# An antibody against an antitoxin's helical surface

How can a binder grip a surface that is part oily and part charged? This site, on an antitoxin Xre/MbcA/ParS-like toxin-binding domain-containing protein from Actinomycetes, sets small alanine and valine side chains among acids and arginine. An antibody Fv must cover the nonpolar patches without burying unpartnered charges. All structures and binding outcomes here are computed predictions, and none comes from an experiment.

Target sequence: MKPTARAKLETYTDPANHYSFRTYDRQSEVDAPLTAADVLSANLLSLKLGWRDAIPMFADGDGPEQRLRVALDAALEELRDAKAFESYESVEALEQAVVSLSAANAATEGVNNWTPVTVSKVLHRRRPQIVPLNDSIVRKFYDVTMEQSATLRASLWHDVRDNEDWLGPLASTTTTSDGRQLSLLRLADILIWMDGMSRN

Starting antibody: VH: EVQLVESGGGLVQPGGSLRLSCAASGFTSIYYIDVWVRQAPGKGLEWVAFIFPGGRAKYYADTMKGRFTISRDNSKNTLYLQMNSLRAEDTAVYYCTRGDLLTFIFFVWGQGTLVTVSS VL: DIQMTQSPSSLSASVGDRVTITCSASSSIYYVYWYQQKPGKSPKPWIYRTSNLESGVPSRFSGSGSGTDFTLTISSLQPEDFATYYCQHSSRISFTFGQGTKVEIK

Predicted complex (target, then binder):
Amino acid sequence: MKPTARAKLETYTDPANHYSFRTYDRQSEVDAPLTAADVLSANLLSLKLGWRDAIPMFADGDGPEQRLRVALDAALEELRDAKAFESYESVEALEQAVVSLSAANAATEGVNNWTPVTVSKVLHRRRPQIVPLNDSIVRKFYDVTMEQSATLRASLWHDVRDNEDWLGPLASTTTTSDGRQLSLLRLADILIWMDGMSRN
Amino acid sequence: EVQLVESGGGLVQPGGSLRLSCAASGFTSIYYIDVWVRQAPGKGLEWVAFIFPGGRAKYYADTMKGRFTISRDNSKNTLYLQMNSLRAEDTAVYYCTRGDLLTFIFFVWGQGTLVTVSS
Amino acid sequence: DIQMTQSPSSLSASVGDRVTITCSASSSIYYVYWYQQKPGKSPKPWIYRTSNLESGVPSRFSGSGSGTDFTLTISSLQPEDFATYYCQHSSRISFTFGQGTKVEIK
Repeated sequence: MKPTARAKLETYTDPANHYSFRTYDRQSEVDAPLTAADVLSANLLSLKLGWRDAIPMFADGDGPEQRLRVALDAALEELRDAKAFESYESVEALEQAVVSLSAANAATEGVNNWTPVTVSKVLHRRRPQIVPLNDSIVRKFYDVTMEQSATLRASLWHDVRDNEDWLGPLASTTTTSDGRQLSLLRLADILIWMDGMSRN
Repeated sequence: EVQLVESGGGLVQPGGSLRLSCAASGFTSIYYIDVWVRQAPGKGLEWVAFIFPGGRAKYYADTMKGRFTISRDNSKNTLYLQMNSLRAEDTAVYYCTRGDLLTFIFFVWGQGTLVTVSS
Repeated sequence: DIQMTQSPSSLSASVGDRVTITCSASSSIYYVYWYQQKPGKSPKPWIYRTSNLESGVPSRFSGSGSGTDFTLTISSLQPEDFATYYCQHSSRISFTFGQGTKVEIK
């Protein structure tokens, strides 16, 4: 993967190739609660969320959709000052830091079209330094299911740390459209995803 | 085997301050909120404040806002309630409890610590 | 803010009686939670999400209701069931308890 990593990153980030990088990898509302627009922006990573998947979450009430909204907003607040994913000293320390993310995944039970994939794509845009994308190509790379989010995190954590010496310099060559340095977690996701696309 | 133990209650004069502590041990679940609930003598239950496990998302009952501060120290697995500007109506047994983030039930309770606010 | 009103505030009953406690919300809600508290003890979780019994709660207890009206029922009261029962609602950022219903021996 390393020998072709720069080319994969340049392909994904080039506006001429029409990937979502310049639109999805933006966060101008770091401290605000979720909005329906935040939810619908996950569609830039190939989801098909509609008004029925977003609007009920922002209504008053204590039903499953509103409880999921509580869990998502809590995850954003708890992760606001989270360290970079790879900087946690152990998998156990990482799991403690992301407990609200795991709670949000659990809160999808009984909410139509909401899964750990959906949660990851909504929250990653707002917390790209700590929330891994639960994408099907990335799961296939690690041979894990959608429900094995902790296993996916552990696999990514080991790989990102073991490869930090070249991922770090590579990530520093890329700036998001809102002026942020690309996180190592997002870089790893792009590289794995581009590799999986090329193998098919 | 999950246990919550409150401490720090006592007699205090109106306008005084007190800090309650709640030590947690034996837990196996990571899906929780920490909650303070109080019960005045002969009265019902009243929530005071709750906090998410990371210690950042904090919420207070309207009558407590500005006077009480909830916090936690994750290295000591300890929950705190700082109570300032105490009034006679704050006299109660203060319970710490854990709410299940999935079901929202308060699944484990401490034995409580008594706070008496009297001149 | 949702107000939770329990009825009755207290009742006296004999062993073997059927007991019903009601909890009314000031506006429509999806779920209610129930706790049992014995004198000098902390509350215990009893029923969650309206009708689900906590582990170890005897099958003589049941919960039901929807909208604004919820009930806790004991089909055949036992000596260990004499306690105060509280209903509770949780919103996104708050919790509300009913004032409690004390069940006493007749």

Numbering is sequential along each chain, and antibody residues are marked heavy or light. Each step tests one substitution against the baseline, the best design so far.

## CDR-L1 beside target D62 and R67

Light Y33 hydrogen-bonds to target R67. What follows from changing Y to H at position 33?

The substitution is predicted to weaken binding, so the baseline stays. The variant has no reliable placement on the target. Histidine is shorter and may not reach the arginine.

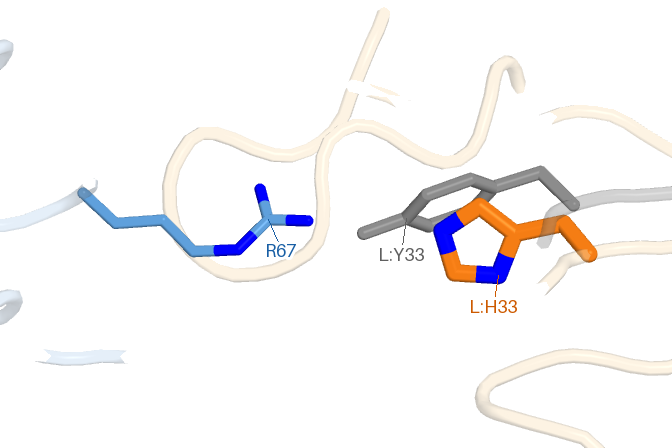
Light Y to H at position 33 beside target R67, with the old side chain gray, the new one orange and target residues blue. Dashes in these pictures mark polar contacts in a single prediction; the description keeps to bonds found in a majority of the models.

Light Y31 rests against target R67, and its backbone hydrogen-bonds to target D62. How does Y to F at position 31 fare?

It is predicted to be deleterious and is dropped. The modelled complex becomes uncertain. Only a hydroxyl is removed, which the backbone bond does not use, so the contacts leave this result unexplained.

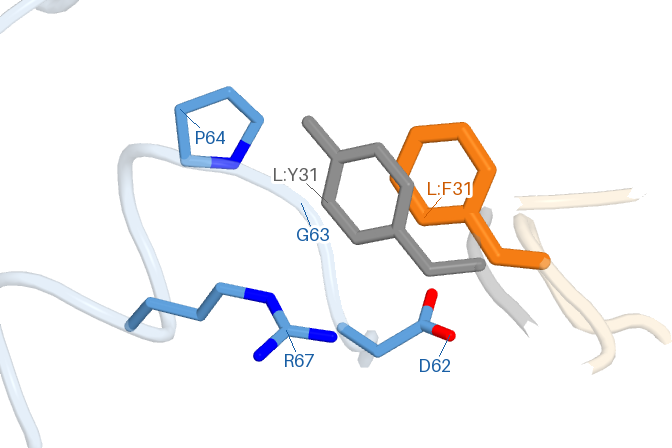
Light Y to F at position 31, with target D62, G63, P64 and R67.

## CDR-H2 and CDR-L1 across the site

Heavy F52 lies against target A74 and E78. What does F to W at position 52 do?

Weaker binding is predicted, and the baseline is unchanged. No dependable arrangement emerges. The larger ring may be hard to accommodate in the loop as it stands.

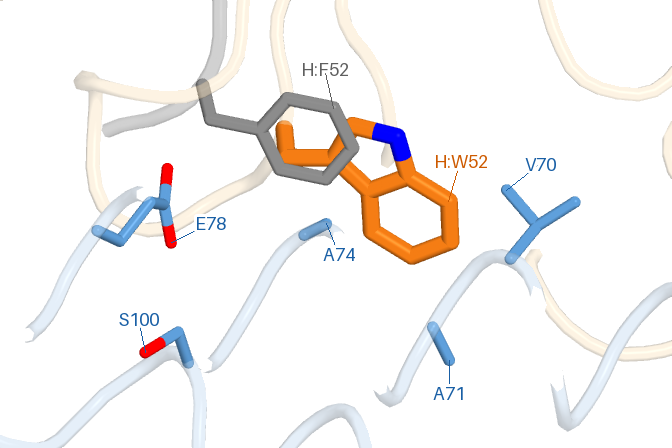
Heavy F to W at position 52, with target V70, A71, A74, E78 and S100.

Heavy G55 only grazes target E78. What happens with G to W at position 55?

This is predicted to be harmful, so glycine stays. The antibody's placement becomes doubtful. Glycine allows backbone angles that other residues resist, and this turn may need them.

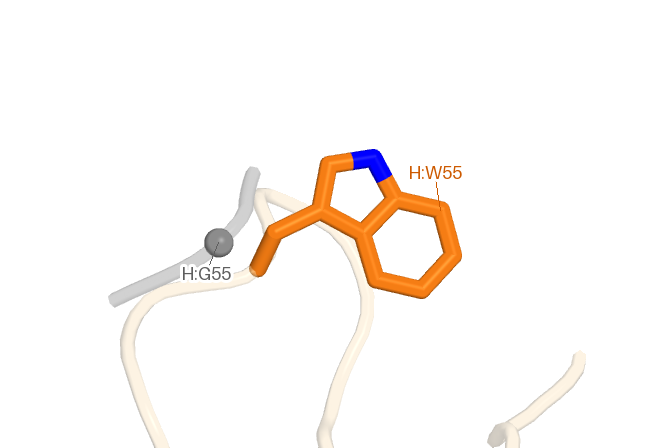
Heavy G to W at position 55, with no target residue near enough to draw.

Light Y30 covers target D62, G63 and P64, with a backbone hydrogen bond to D62. What is the effect of Y to R at position 30?

The substitution is predicted to weaken binding and is set aside. Its contacts cannot be assigned with confidence. Although arginine could pair with an acid, a flat ring probably suits this glycine and proline surface better.

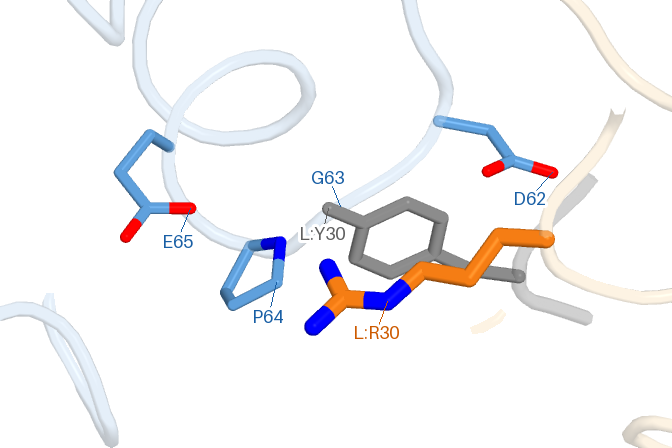
Light Y to R at position 30, with target D62, G63, P64 and E65.

Light Y31 still touches target R67 and bonds through its backbone to target D62. What about Y to W at position 31?

The change is predicted to be neutral and is not carried forward. Tryptophan keeps both contacts and adds target G63 and P64, while heavy A57 gains target A74. Tyrosine and tryptophan both offer a polar group that phenylalanine lacks, which may explain why they fare alike.

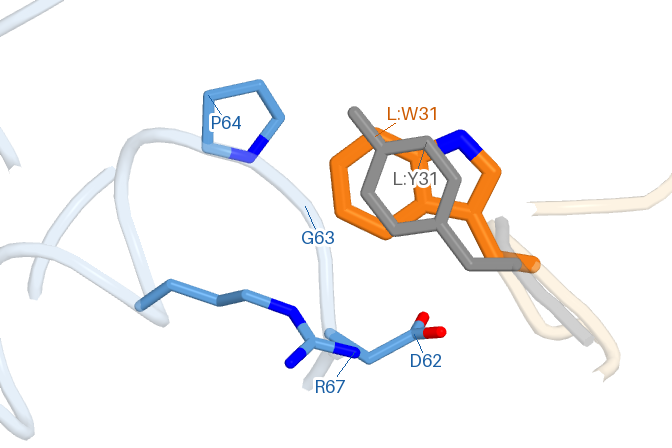
Light Y to W at position 31, with target D62, G63, P64 and R67.

Heavy A57 nestles against target E77 and E78, hydrogen-bonding to E78 through its backbone. How does A to N at position 57 compare?

It is predicted to be deleterious, so alanine remains. The variant finds no convincing fit. A larger side chain may push the backbone away from the helix.

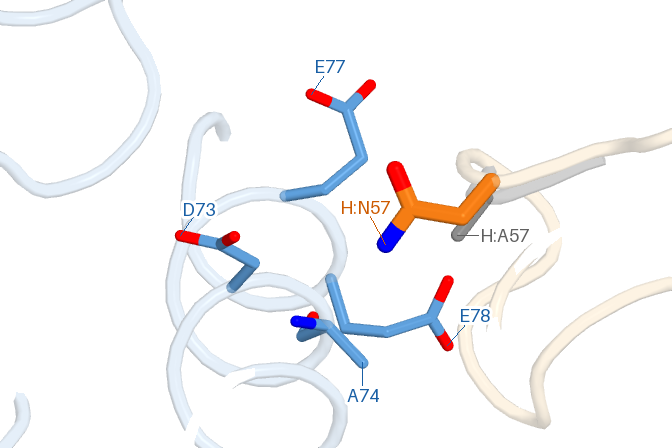
Heavy A to N at position 57, laid onto the baseline pose, with target D73, A74, E77 and E78.

Light Y33 retains its hydrogen bond to target R67. What comes of Y to R at position 33?

The predicted effect is harmful, and the baseline holds. The binding geometry is again uncertain. Arginine would face a like charge, and, as with histidine, the loss of tyrosine's well-placed hydroxyl may matter.

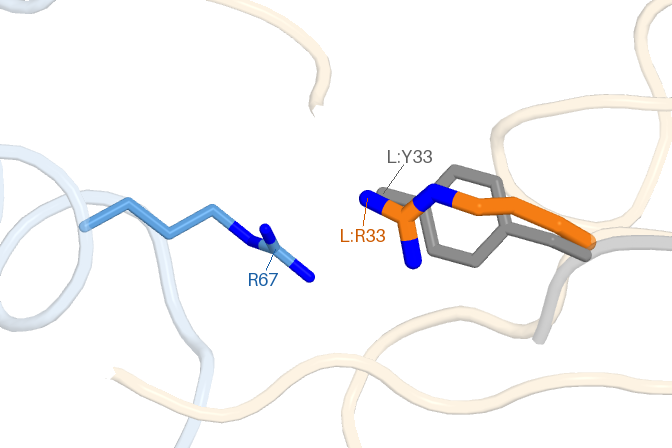
Light Y to R at position 33, laid onto the baseline pose, with target R67.

## CDR-H2 between target E78 and V99

Heavy G55 makes only glancing contact with acidic target E78. What does G to K at position 55 bring?

It is predicted to weaken binding and is discarded. No trustworthy complex results. That two such different replacements both fare worse suggests that the turn depends on glycine's flexibility.

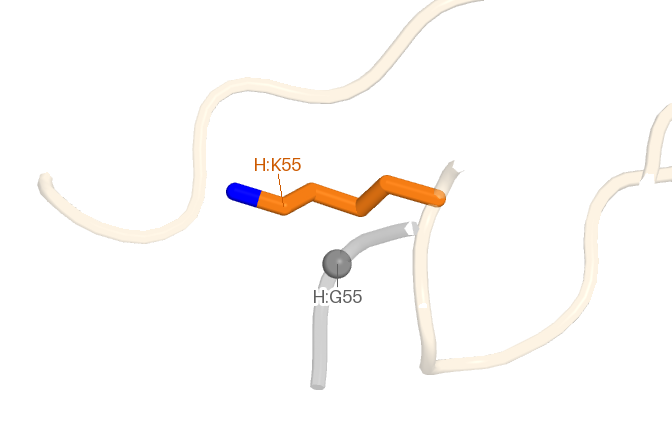
Heavy G to K at position 55, with no target residue near enough to draw.

Heavy P53 leans on target V99. What happens with P to Q at position 53?

This is predicted to strengthen binding greatly, and it becomes the baseline. Glutamine still touches V99, and heavy F52 gains target V70. Heavy I30 loses V99, however, and heavy G54 loses its backbone hydrogen bond to target E78. These contacts hardly explain so large a gain, but removing proline's rigid ring may let the loop settle more comfortably.

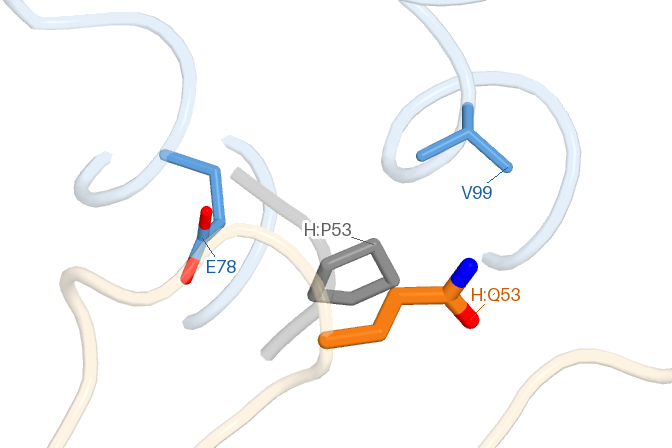
Heavy P to Q at position 53, with target E78 and V99.

With heavy Q53 in place, heavy F52 touches target V70 and A74. How does F to W at position 52 fare now?

This time it is predicted to be beneficial and joins the baseline. Tryptophan spans target A74, E78, S100 and A103. Heavy G54 regains its bond to E78, and heavy I30 meets target Q96 and V99. In exchange, heavy Y31 loses target A103, heavy L102 loses target A107, and light Y31 loses its bond to target D62.

The two tryptophan variants differ only at heavy position 53, so that neighbor decides the predicted outcome. A loop freed of proline can plausibly seat the broad ring across both helices.

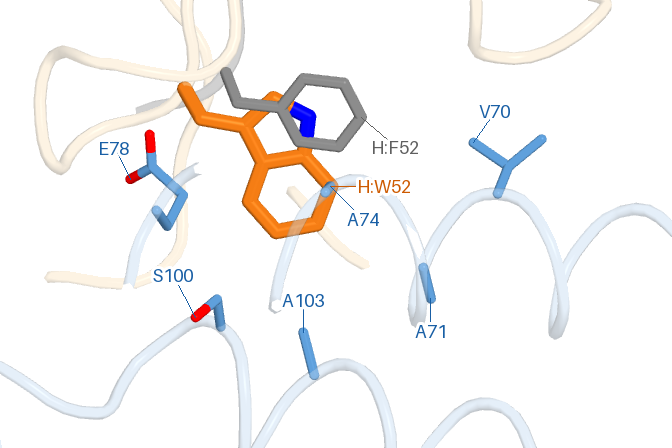
Heavy F to W at position 52, with target V70, A71, A74, E78, S100 and A103.

## CDR-L3 and the CDR-H2 turn

Light R92 now presses against target R67, bringing two positive charges together. What follows from R to F at position 92?

The substitution is predicted to be helpful and is kept. Phenylalanine contacts target D62, R67 and V70. Heavy L102 gains target A106, and heavy R56 no longer sits close to the like charge of target R80. The ring probably helps by relieving repulsion while covering nonpolar surface.

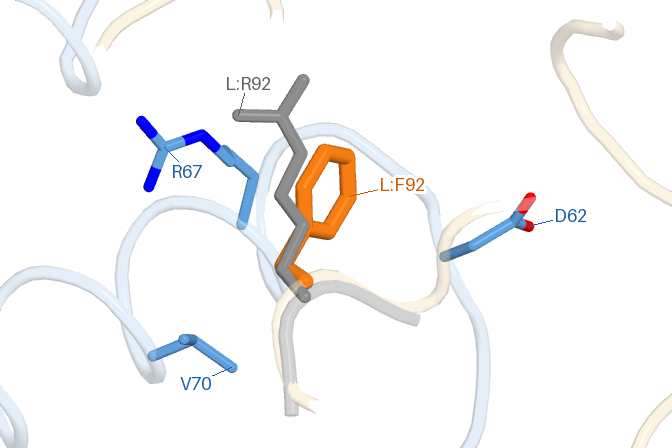
Light R to F at position 92, with target D62, R67 and V70.

Light S90 just brushes target D62. What does S to D at position 90 do?

It is predicted to be harmless but brings no advantage, so serine stays. Aspartate makes equally little contact, and heavy R56 again approaches target R80. The added charge is probably too peripheral to matter.

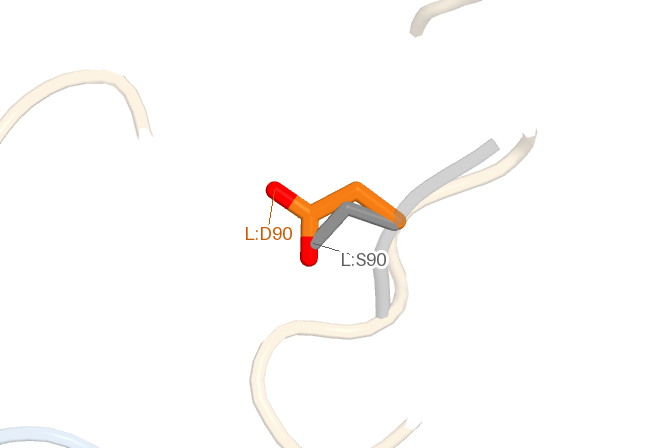
Light S to D at position 90, with no target residue near enough to draw.

The backbone of heavy G54 hydrogen-bonds to target E78. What is the effect of G to H at position 54?

Binding is predicted to weaken sharply, and the baseline stands. The variant has no credible docking arrangement. Histidine may crowd the target or distort the turn.

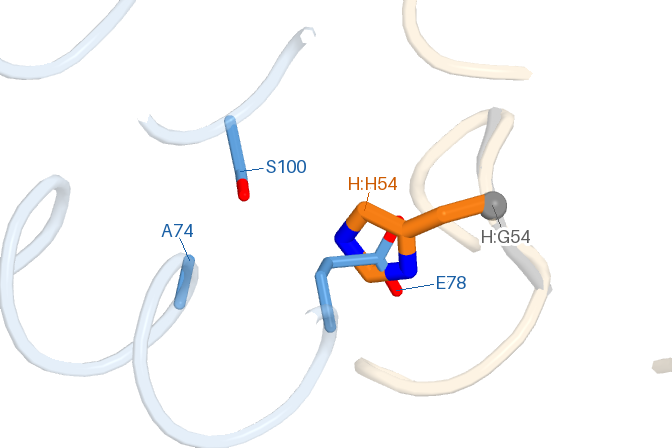
Heavy G to H at position 54, laid onto the baseline pose, with target A74, E78 and S100.

## The interface as a whole

The best design carries P to Q at heavy position 53, F to W at heavy position 52 and R to F at light position 92. It is predicted to bind far better than the start, with a confidently modelled interface in which heavy Q53 also hydrogen-bonds to the backbone of target Q96.

Final antibody: VH: EVQLVESGGGLVQPGGSLRLSCAASGFTSIYYIDVWVRQAPGKGLEWVAFIWQGGRAKYYADTMKGRFTISRDNSKNTLYLQMNSLRAEDTAVYYCTRGDLLTFIFFVWGQGTLVTVSS VL: DIQMTQSPSSLSASVGDRVTITCSASSSIYYVYWYQQKPGKSPKPWIYRTSNLESGVPSRFSGSGSGTDFTLTISSLQPEDFATYYCQHSSFISFTFGQGTKVEIK

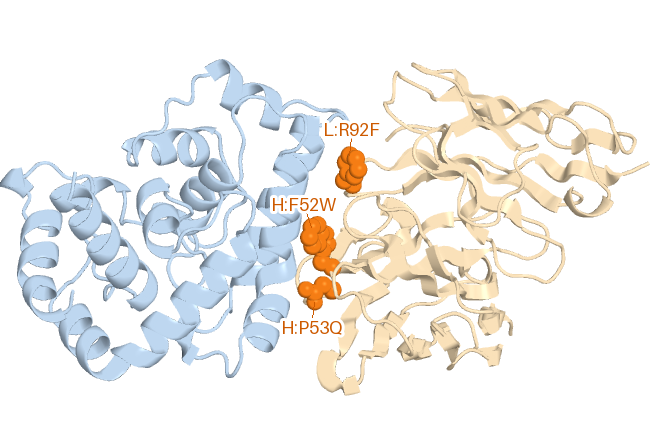
The final complex, with the target pale blue, the antibody pale orange and the substituted side chains as orange spheres.

The predictions favor heavy W52 bridging the target's helices, provided heavy position 53 holds glutamine rather than proline. They favor glycine at heavy positions 54 and 55 and a small residue at 57, keeping the backbone near target E78. Heavy R56 pairs with target D81, while heavy I30, Y31, L101 and L102 cover the helix from target Q96 to A106, though none of these was varied.

On the light chain, the predictions favor uncharged aromatic rings: Y30 over target D62 to P64, and F92 against target R67 and V70. Tyrosine at light position 33 and tyrosine or tryptophan at 31 fare best in the starting design, although neither position is among the final contacts. The features to avoid are positive charge beside target R67 and added bulk in the tight CDR-H2 turn.